Our target is a STAS/SEC14 domain-containing protein from Roseivirga pacifica, and our binder is an 85-residue minibinder. Every structure and binding outcome here is a computational estimate, and none has been measured.

Here is the target sequence: MKLYCYLQLKPIKQVKFVSPIGEQIKAIDPSIIQFEADNQSDLYHLKRGVEFIEESGIILLHLDALPNEKIGPLSKLLETIRRHKKSVSVIWEGEHDMLSKTISMLNPQKEYQLNKIDWEEVKNAFAASL

And here is the starting design: QLSFQRLHDMFMILLRMIRYLARKLVRAQEAREAAAEEGEEEEEEEEEEEEDEQISELRRQLKIIRKRSRILQKKLSRMLRSQAQ

Structure prediction before any mutation:
């Protein structure tokens, strides 16, 4: 399974309900499962994400973070990726020191900045796996 | 009967509804707690009773939608496994 996770670290008023690049991901490969969560998501919602992570062989994390926001309950998703040693790549939207340290512990295969991203490289990465 | 893409779209809609309703529930609970903490007992009992009914209805709706989301998630996972064989 290929998984795209849109994770937001934002105050509740600034949380987007829809990923800004979800249609692009669908255009690359419509079989990619998409999951969306934020640092204020409840445990039930995060369990849906944990199950998708456990079933996935390739994960693309899109991290949309404001610098002073807490990782909070999203740590459950990140720990699942680490514990199962999942293959992960990251799209950064924003800067966050603590999150960057946590992400480095996941040993991501590639890290992109959203404003500099090469969509053909992302497409080829998903096409080459499995 | 339903295609993978249609089921995935339905799943995303359900998850977004869960996020919306869960936030609405938290806001309603915080408003109720704030009113109680201020200790203004002269507040209209009808408004407080309506907020309690709102909280109960949101909990009921969330329970139903969460159950559907879990069922739909499992169906999506099964479809992907059968394609990967």
């Amino acid at each position: 399974m290929k998984l795209y996770c849109y994770l937001q670290l934002k105050p509740i008023k600034q949380v987007k309900f829809v990923s800004p690049i979800g249609e692009q991901i669908k255009a690359i490969d419509p079989s990619i499962i998409q999951f969306e969560a934020d640092n204020q998501s409840d445990l039930y919602h995060l369990k849906r994400g944990v199950e998708f992570i456990e079933e996935s062989g390739i994960i693309l994390l899109h991290l949309d973070a404001l610098p002073n926001e807490k990782i909070g309950p999203l740590s459950k998703l990140l720990e699942t990726i680490r514990r199962h040693k999942k293959s992960v790549s990251v799209i950064w939207e924003g800067e966050h020191d603590m999150l960057s340290k946590t992400i480095s512990m996941l040993n991501p295969q590639k890290e992109y900045q959203l404003n500099k991203i090469d969509w053909e490289e992302v497409k080829n990465a998903f096409a080459a796996s499995l | 009967q339903l295609s993978f893409q249609r089921l995935h779209d339905m799943f995303m809609i359900l998850l977004r509804m869960i996020r919306y309703l869960a936030r609405k529930l938290v806001r309603a609970q915080e408003a109720r707690e704030a009113a109680a903490e201020e200790g203004e007992e002269e507040e209209e009992e009808e408004e407080e009773e309506e907020e309690d009914e709102q909280i109960s209805e949101l909990r009921r709706q969330l329970k139903i939608i969460r159950k559907r989301s879990r069922i739909l998630q499992k169906k999506l996972s099964r479809m992907l496994r059968s394609q990967a064989q």

The binder lays two helices against the target. On helix 1, F4, H8, F11 and L15 cover a patch formed by target I33, F35, H45 and F52, while R16, R19 and R23 pair with the target's acidic E36 and D38. Helix 2 reaches target D42, Y44, R48 and E55. This design is our first reference, the best so far, on which each mutant is built and against which it is judged.

## Mutant 1: S77D

With S77D, predicted affinity falls. The serine on helix 2 hydrogen-bonds to target E55, and the mutant has no reliable docked structure. Aspartate would bring two negative charges together, a plausible cause. We keep the reference.

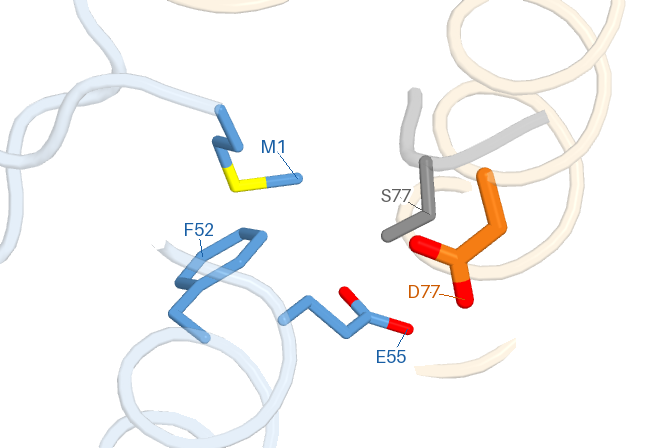
S77D is overlaid on the earlier pose near target M1, F52 and E55, with the old side chain gray, the new one orange and target residues blue. Here and below, any dashes link polar atoms that lie close in one sampled model; only those that persist from model to model count as bonds in the text.

## Mutant 2: R19Y

R19Y is predicted to impair binding severely. This helix 1 arginine forms salt bridges with target E36 and D38 and hydrogen-bonds to the backbone of K16 and F17. Tyrosine lacks the charge for that network, which may be why the model cannot place the mutant confidently.

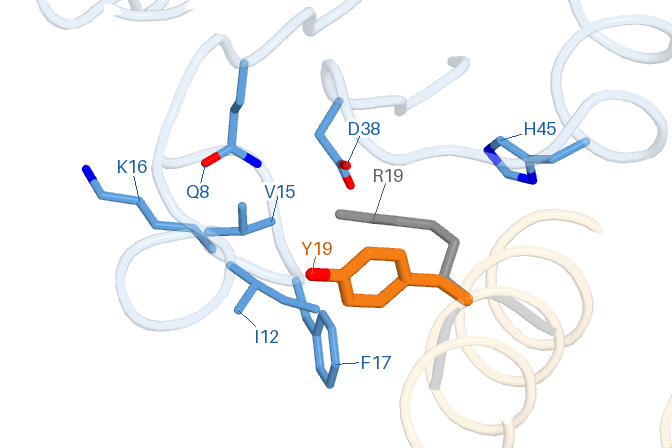
R19Y is overlaid on the earlier pose near target K16, F17 and D38.

## Mutant 3: L15D and Q73D

Together, L15D and Q73D outperform the reference in silico, and the pose shifts. On helix 1, L15 lies against target F35 and H45; D15 keeps H45 and hydrogen-bonds to S41, though it sits near the like-charged D38. On helix 2, position 73 trades target R48 and F52 for packing on Y44 and a salt bridge with K47. We cannot divide the credit, and both changes enter the reference.

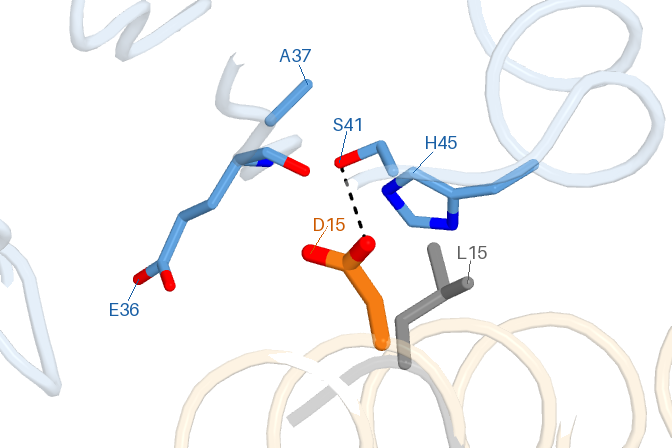
L15D is shown in the new pose, with the old binder overlaid, near target E36, S41 and H45.

## Mutant 4: D73A

Predicted affinity is much lower with D73A. Alanine touches target R48 but gives up Y44 and the salt bridge with K47. This suggests that an acid suits this basic stretch of the target, and D73 stays.

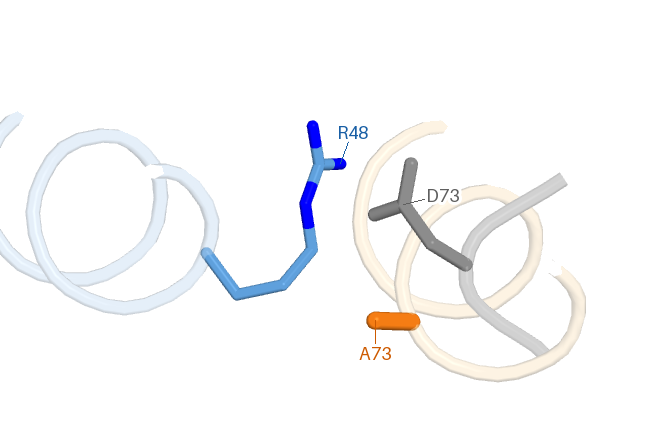
D73A is shown in the new pose, with the old binder overlaid, beside target R48.

## Mutant 5: F11Y

Predicted affinity rises with F11Y. The helix 1 ring still rests against target Y44 and R48, and now also packs on and hydrogen-bonds to H45. The added hydroxyl probably helps by finding a polar partner while the ring keeps its place. We carry Y11 forward.

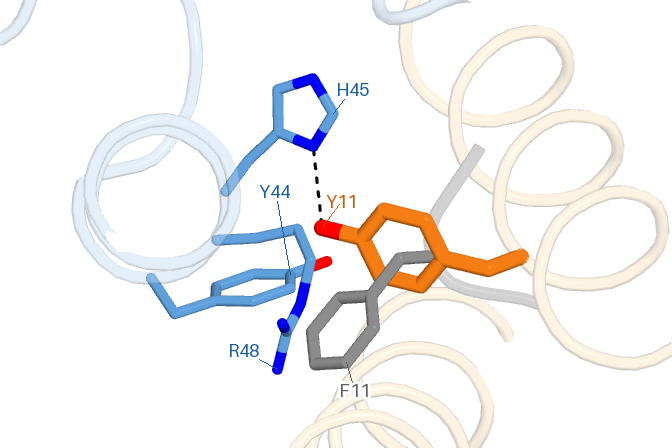
F11Y is shown with target Y44, H45 and R48.

## Mutant 6: L76Y and L80R

The pair L76Y and L80R underperforms badly in silico. On helix 2, L76 leans on target R48 and L80 on F52, and no dependable pose emerges once both are replaced. Extra bulk or a charge on a nonpolar surface could be responsible, but we cannot separate them. Both leucines remain.

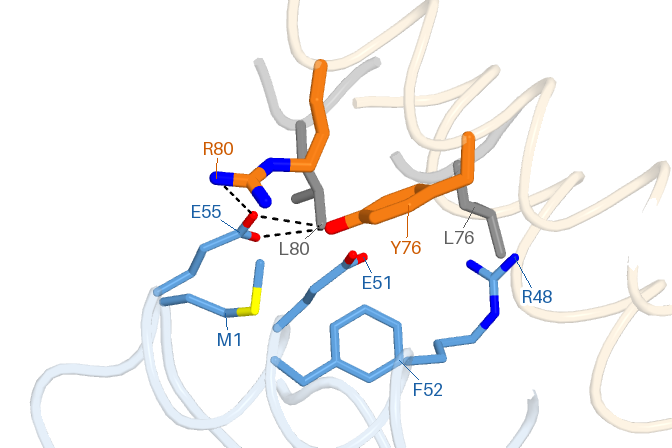
L76Y and L80R are shown with target M1, R48, E51, F52 and E55.

## Mutant 7: R23H

R23H sends predicted affinity sharply down. In the current pose, this helix 1 arginine hydrogen-bonds to the backbone of target I12 and V15. Histidine preserves the packing on K13 and F17 but loses both bonds, presumably for lack of reach. We retain R23.

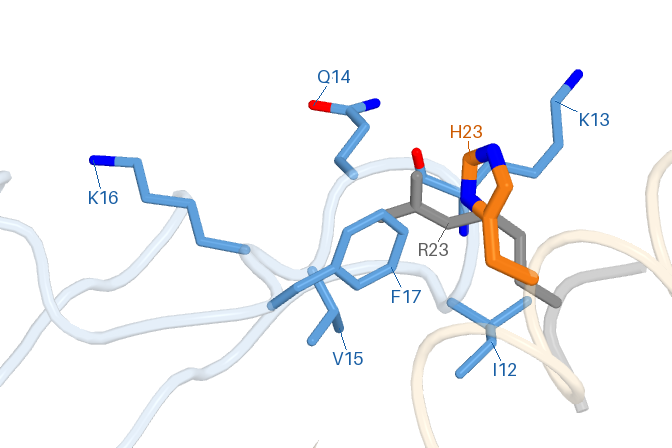
R23H is shown with target I12, K13, V15 and F17.

## Mutant 8: H8Y

H8Y leaves predicted affinity essentially unchanged. Like histidine, tyrosine contacts target I33 and F52 and hydrogen-bonds to the Q34 backbone. It adds packing on Q34, while binder F4 and M12 lose some contacts. Either ring seems acceptable, and the reference keeps H8.

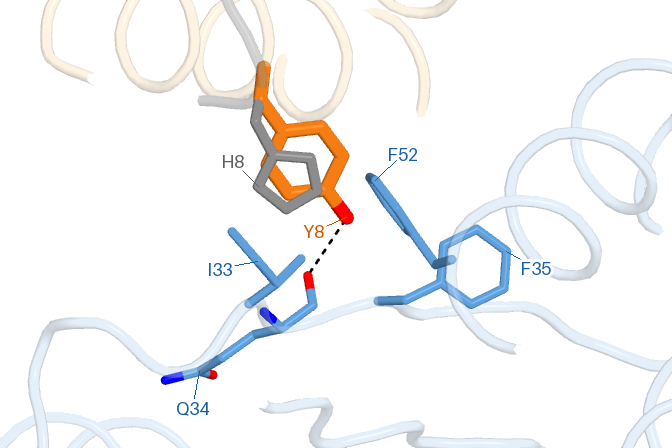
H8Y is shown with target I33, Q34 and F52.

## Mutant 9: F4M and R23L

Combining F4M with R23L is predicted to impair binding greatly. Near the start of helix 1, F4 covers target M1, I33 and F52, whereas methionine only grazes M1. Leucine at 23 cannot supply the hydrogen bonds to target I12 and V15. Either loss could matter, and we take neither change.

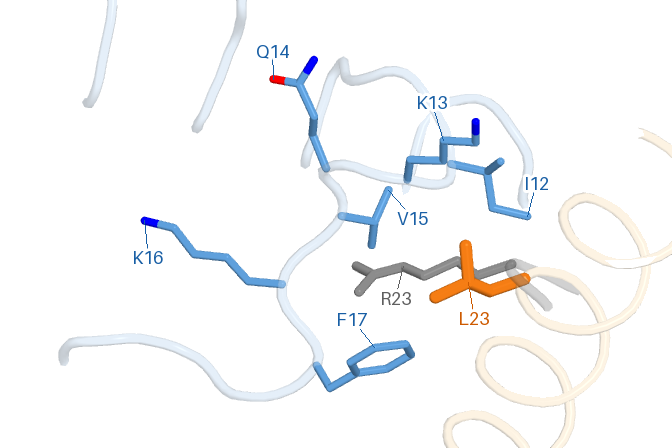
R23L is shown with target I12, K13, V15 and F17.

## Mutant 10: R19Q

With R19Q, predicted affinity falls steeply. Here R19 engages target F17 and pairs with E36, and the mutant yields no trustworthy pose. Glutamine can donate hydrogen bonds but is shorter and neutral, so polarity alone appears insufficient.

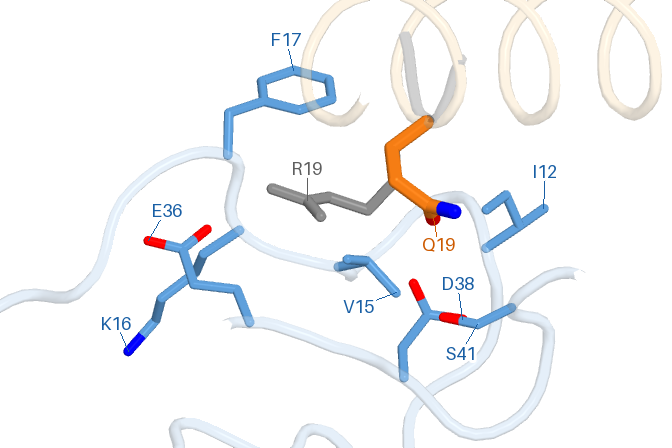
R19Q is overlaid on the earlier pose near target F17, E36 and D38.

## Mutant 11: H8Q

H8Q underperforms by a wide margin in silico. Yet glutamine keeps target I33, F52 and the bond to the Q34 backbone, so these contacts do not explain the drop. Since tyrosine is tolerated, a flat, rigid ring may be what counts.

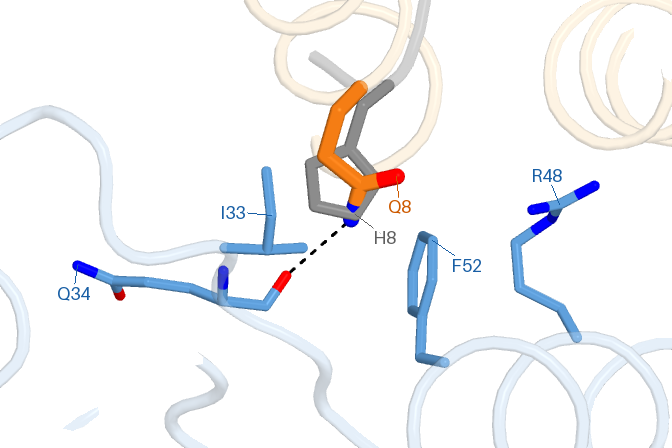
H8Q is shown with target I33, Q34 and F52.

## Mutant 12: Q5M

Q5M is predicted to improve binding. Glutamine, near the start of helix 1, hardly reaches target I33, while methionine packs against it, probably extending the hydrophobic contact beside binder F4. Meanwhile, R19 moves its backbone bond from target F17 to K16. M5 joins the reference.

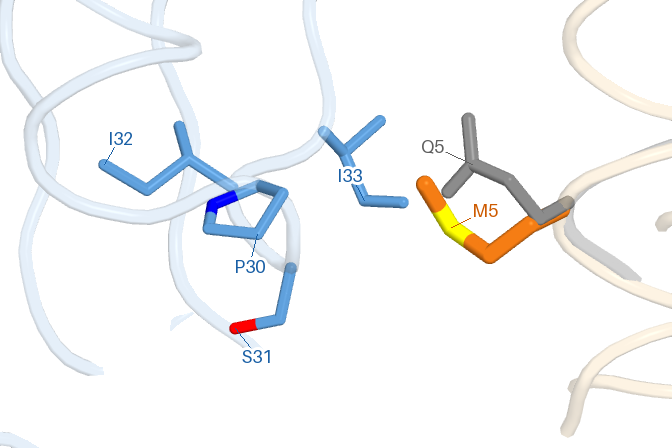
Q5M is shown with target P30, S31, I32 and I33.

## Mutant 13: S77D

On this reference, S77D gives much lower predicted affinity. The serine now hydrogen-bonds to target R48 and E51. Aspartate loses both bonds and sits close to E51, so repulsion from a glutamate is again the likely problem.

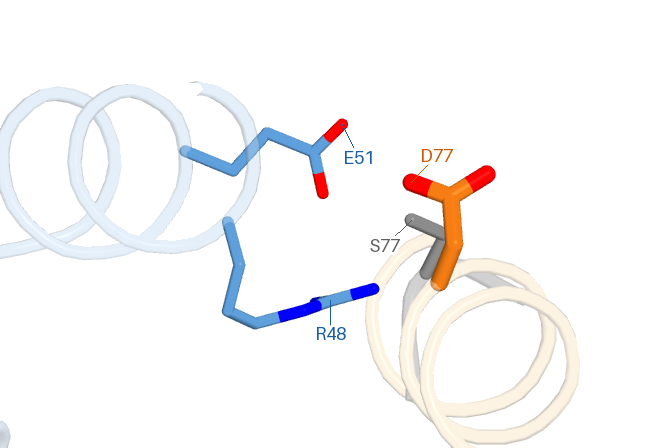
S77D is shown with target R48 and E51.

## Mutant 14: H8N

Predicted affinity is lower with H8N. Asparagine holds on to target F52 and the Q34 backbone but loses I33. That fits a preference for a ring, though the contacts leave unclear why it costs less than glutamine does.

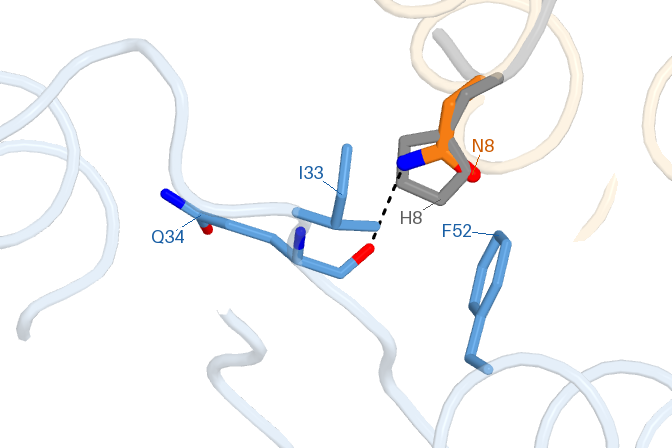
H8N is shown with target I33, Q34 and F52.

## Mutant 15: R70K

R70K performs about as well as the reference in silico. Both side chains lie along target Y44 from helix 2, suggesting that either long, basic residue serves. We stay with R70.

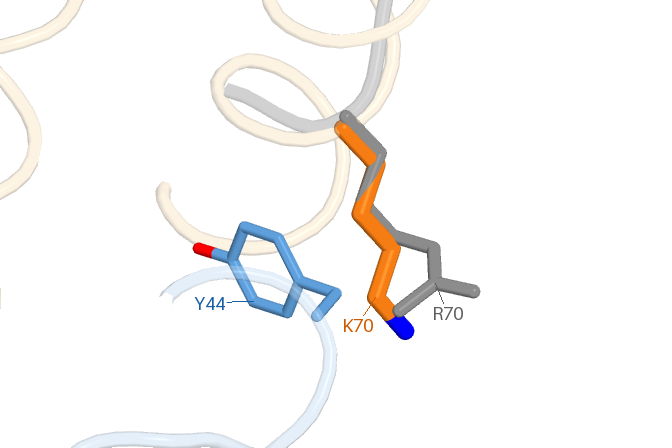
R70K is shown beside target Y44.

## Mutant 16: H8Q

With M5 now in place, H8Q makes predicted affinity fall heavily. Position 8 keeps its partners, although binder Y11 loses target Y44 and binder D15 loses its bond to H45. The missing ring may subtly alter how helix 1 sits.

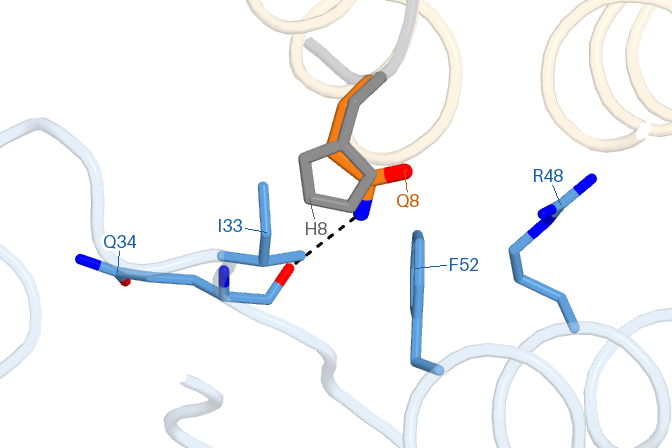
H8Q is shown with target I33, Q34, R48 and F52.

## Mutant 17: R19W

R19W is predicted to impair binding drastically. Arginine bonds to the target K16 backbone, lies on F17 and pairs with E36. The tryptophan mutant cannot be docked with confidence, so a large ring is apparently no substitute for the charge.

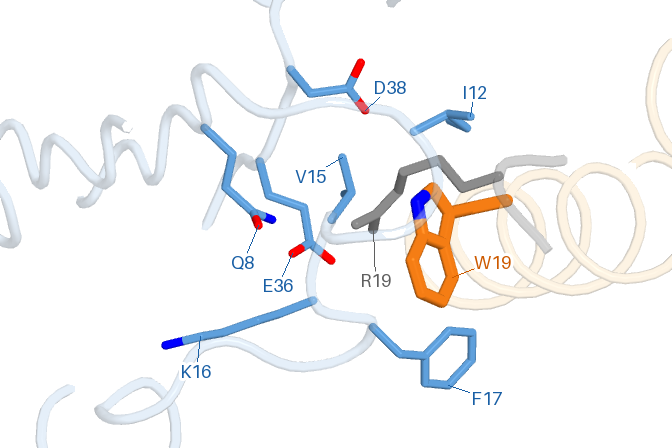
R19W is overlaid on the earlier pose near target K16, F17 and E36.

## Mutant 18: R19G

Predicted affinity is far lower with R19G. Glycine removes the side chain that reaches target K16, F17 and E36, and may also loosen the helix. No convincing pose results. Large, polar and tiny replacements all fare poorly, pointing to arginine's combination of length and charge.

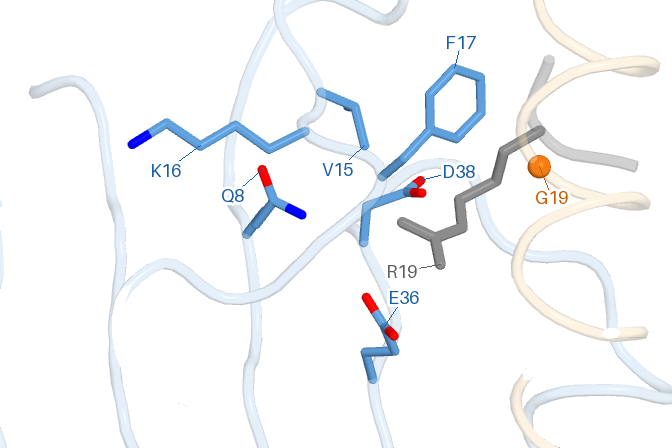
R19G is overlaid on the earlier pose near target K16, F17 and E36.

## The resulting design

The best design overall is mutant 12, carrying Q5M, F11Y, L15D and Q73D. Its predicted affinity is far higher than that of the starting design, and its interface is modelled with confidence.

Here is its sequence: QLSFMRLHDMYMILDRMIRYLARKLVRAQEAREAAAEEGEEEEEEEEEEEEDEQISELRRQLKIIRKRSRILDKKLSRMLRSQAQ

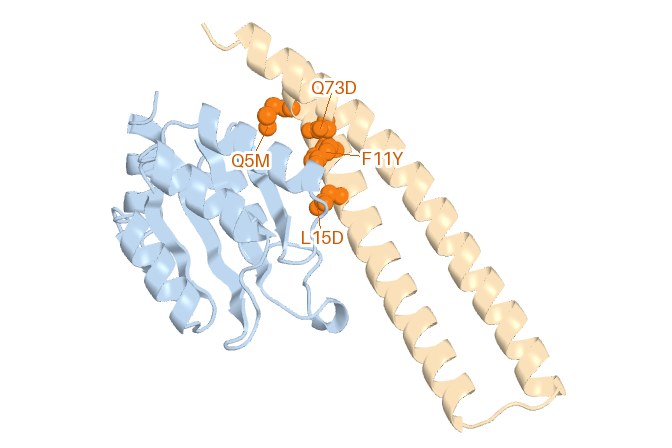
The whole final complex shows the target in pale blue, the binder in pale orange and the changed side chains as orange spheres.

So what does this target want? Along helix 1, the predictions favor arginine at 19 for target E36 and the nearby backbone, and arginine at 23 for the backbone of I12 and V15. Around target I33 and F52, they favor methionine at 5 and a ring at 8, either histidine or tyrosine. Tyrosine at 11 hydrogen-bonds to target H45, as does D15, whose own contribution is untested.

On helix 2, they favor aspartate at 73, which in the final model pairs with target R48, and serine at 77, while 70 accepts arginine or lysine. Binder F4, L76 and L80 look worth keeping, although they are only ever changed alongside another residue. The changes the predictions steer us away from are an acid at 77, an amide at 8, alanine at 73, and any loss of the arginines at 19 and 23.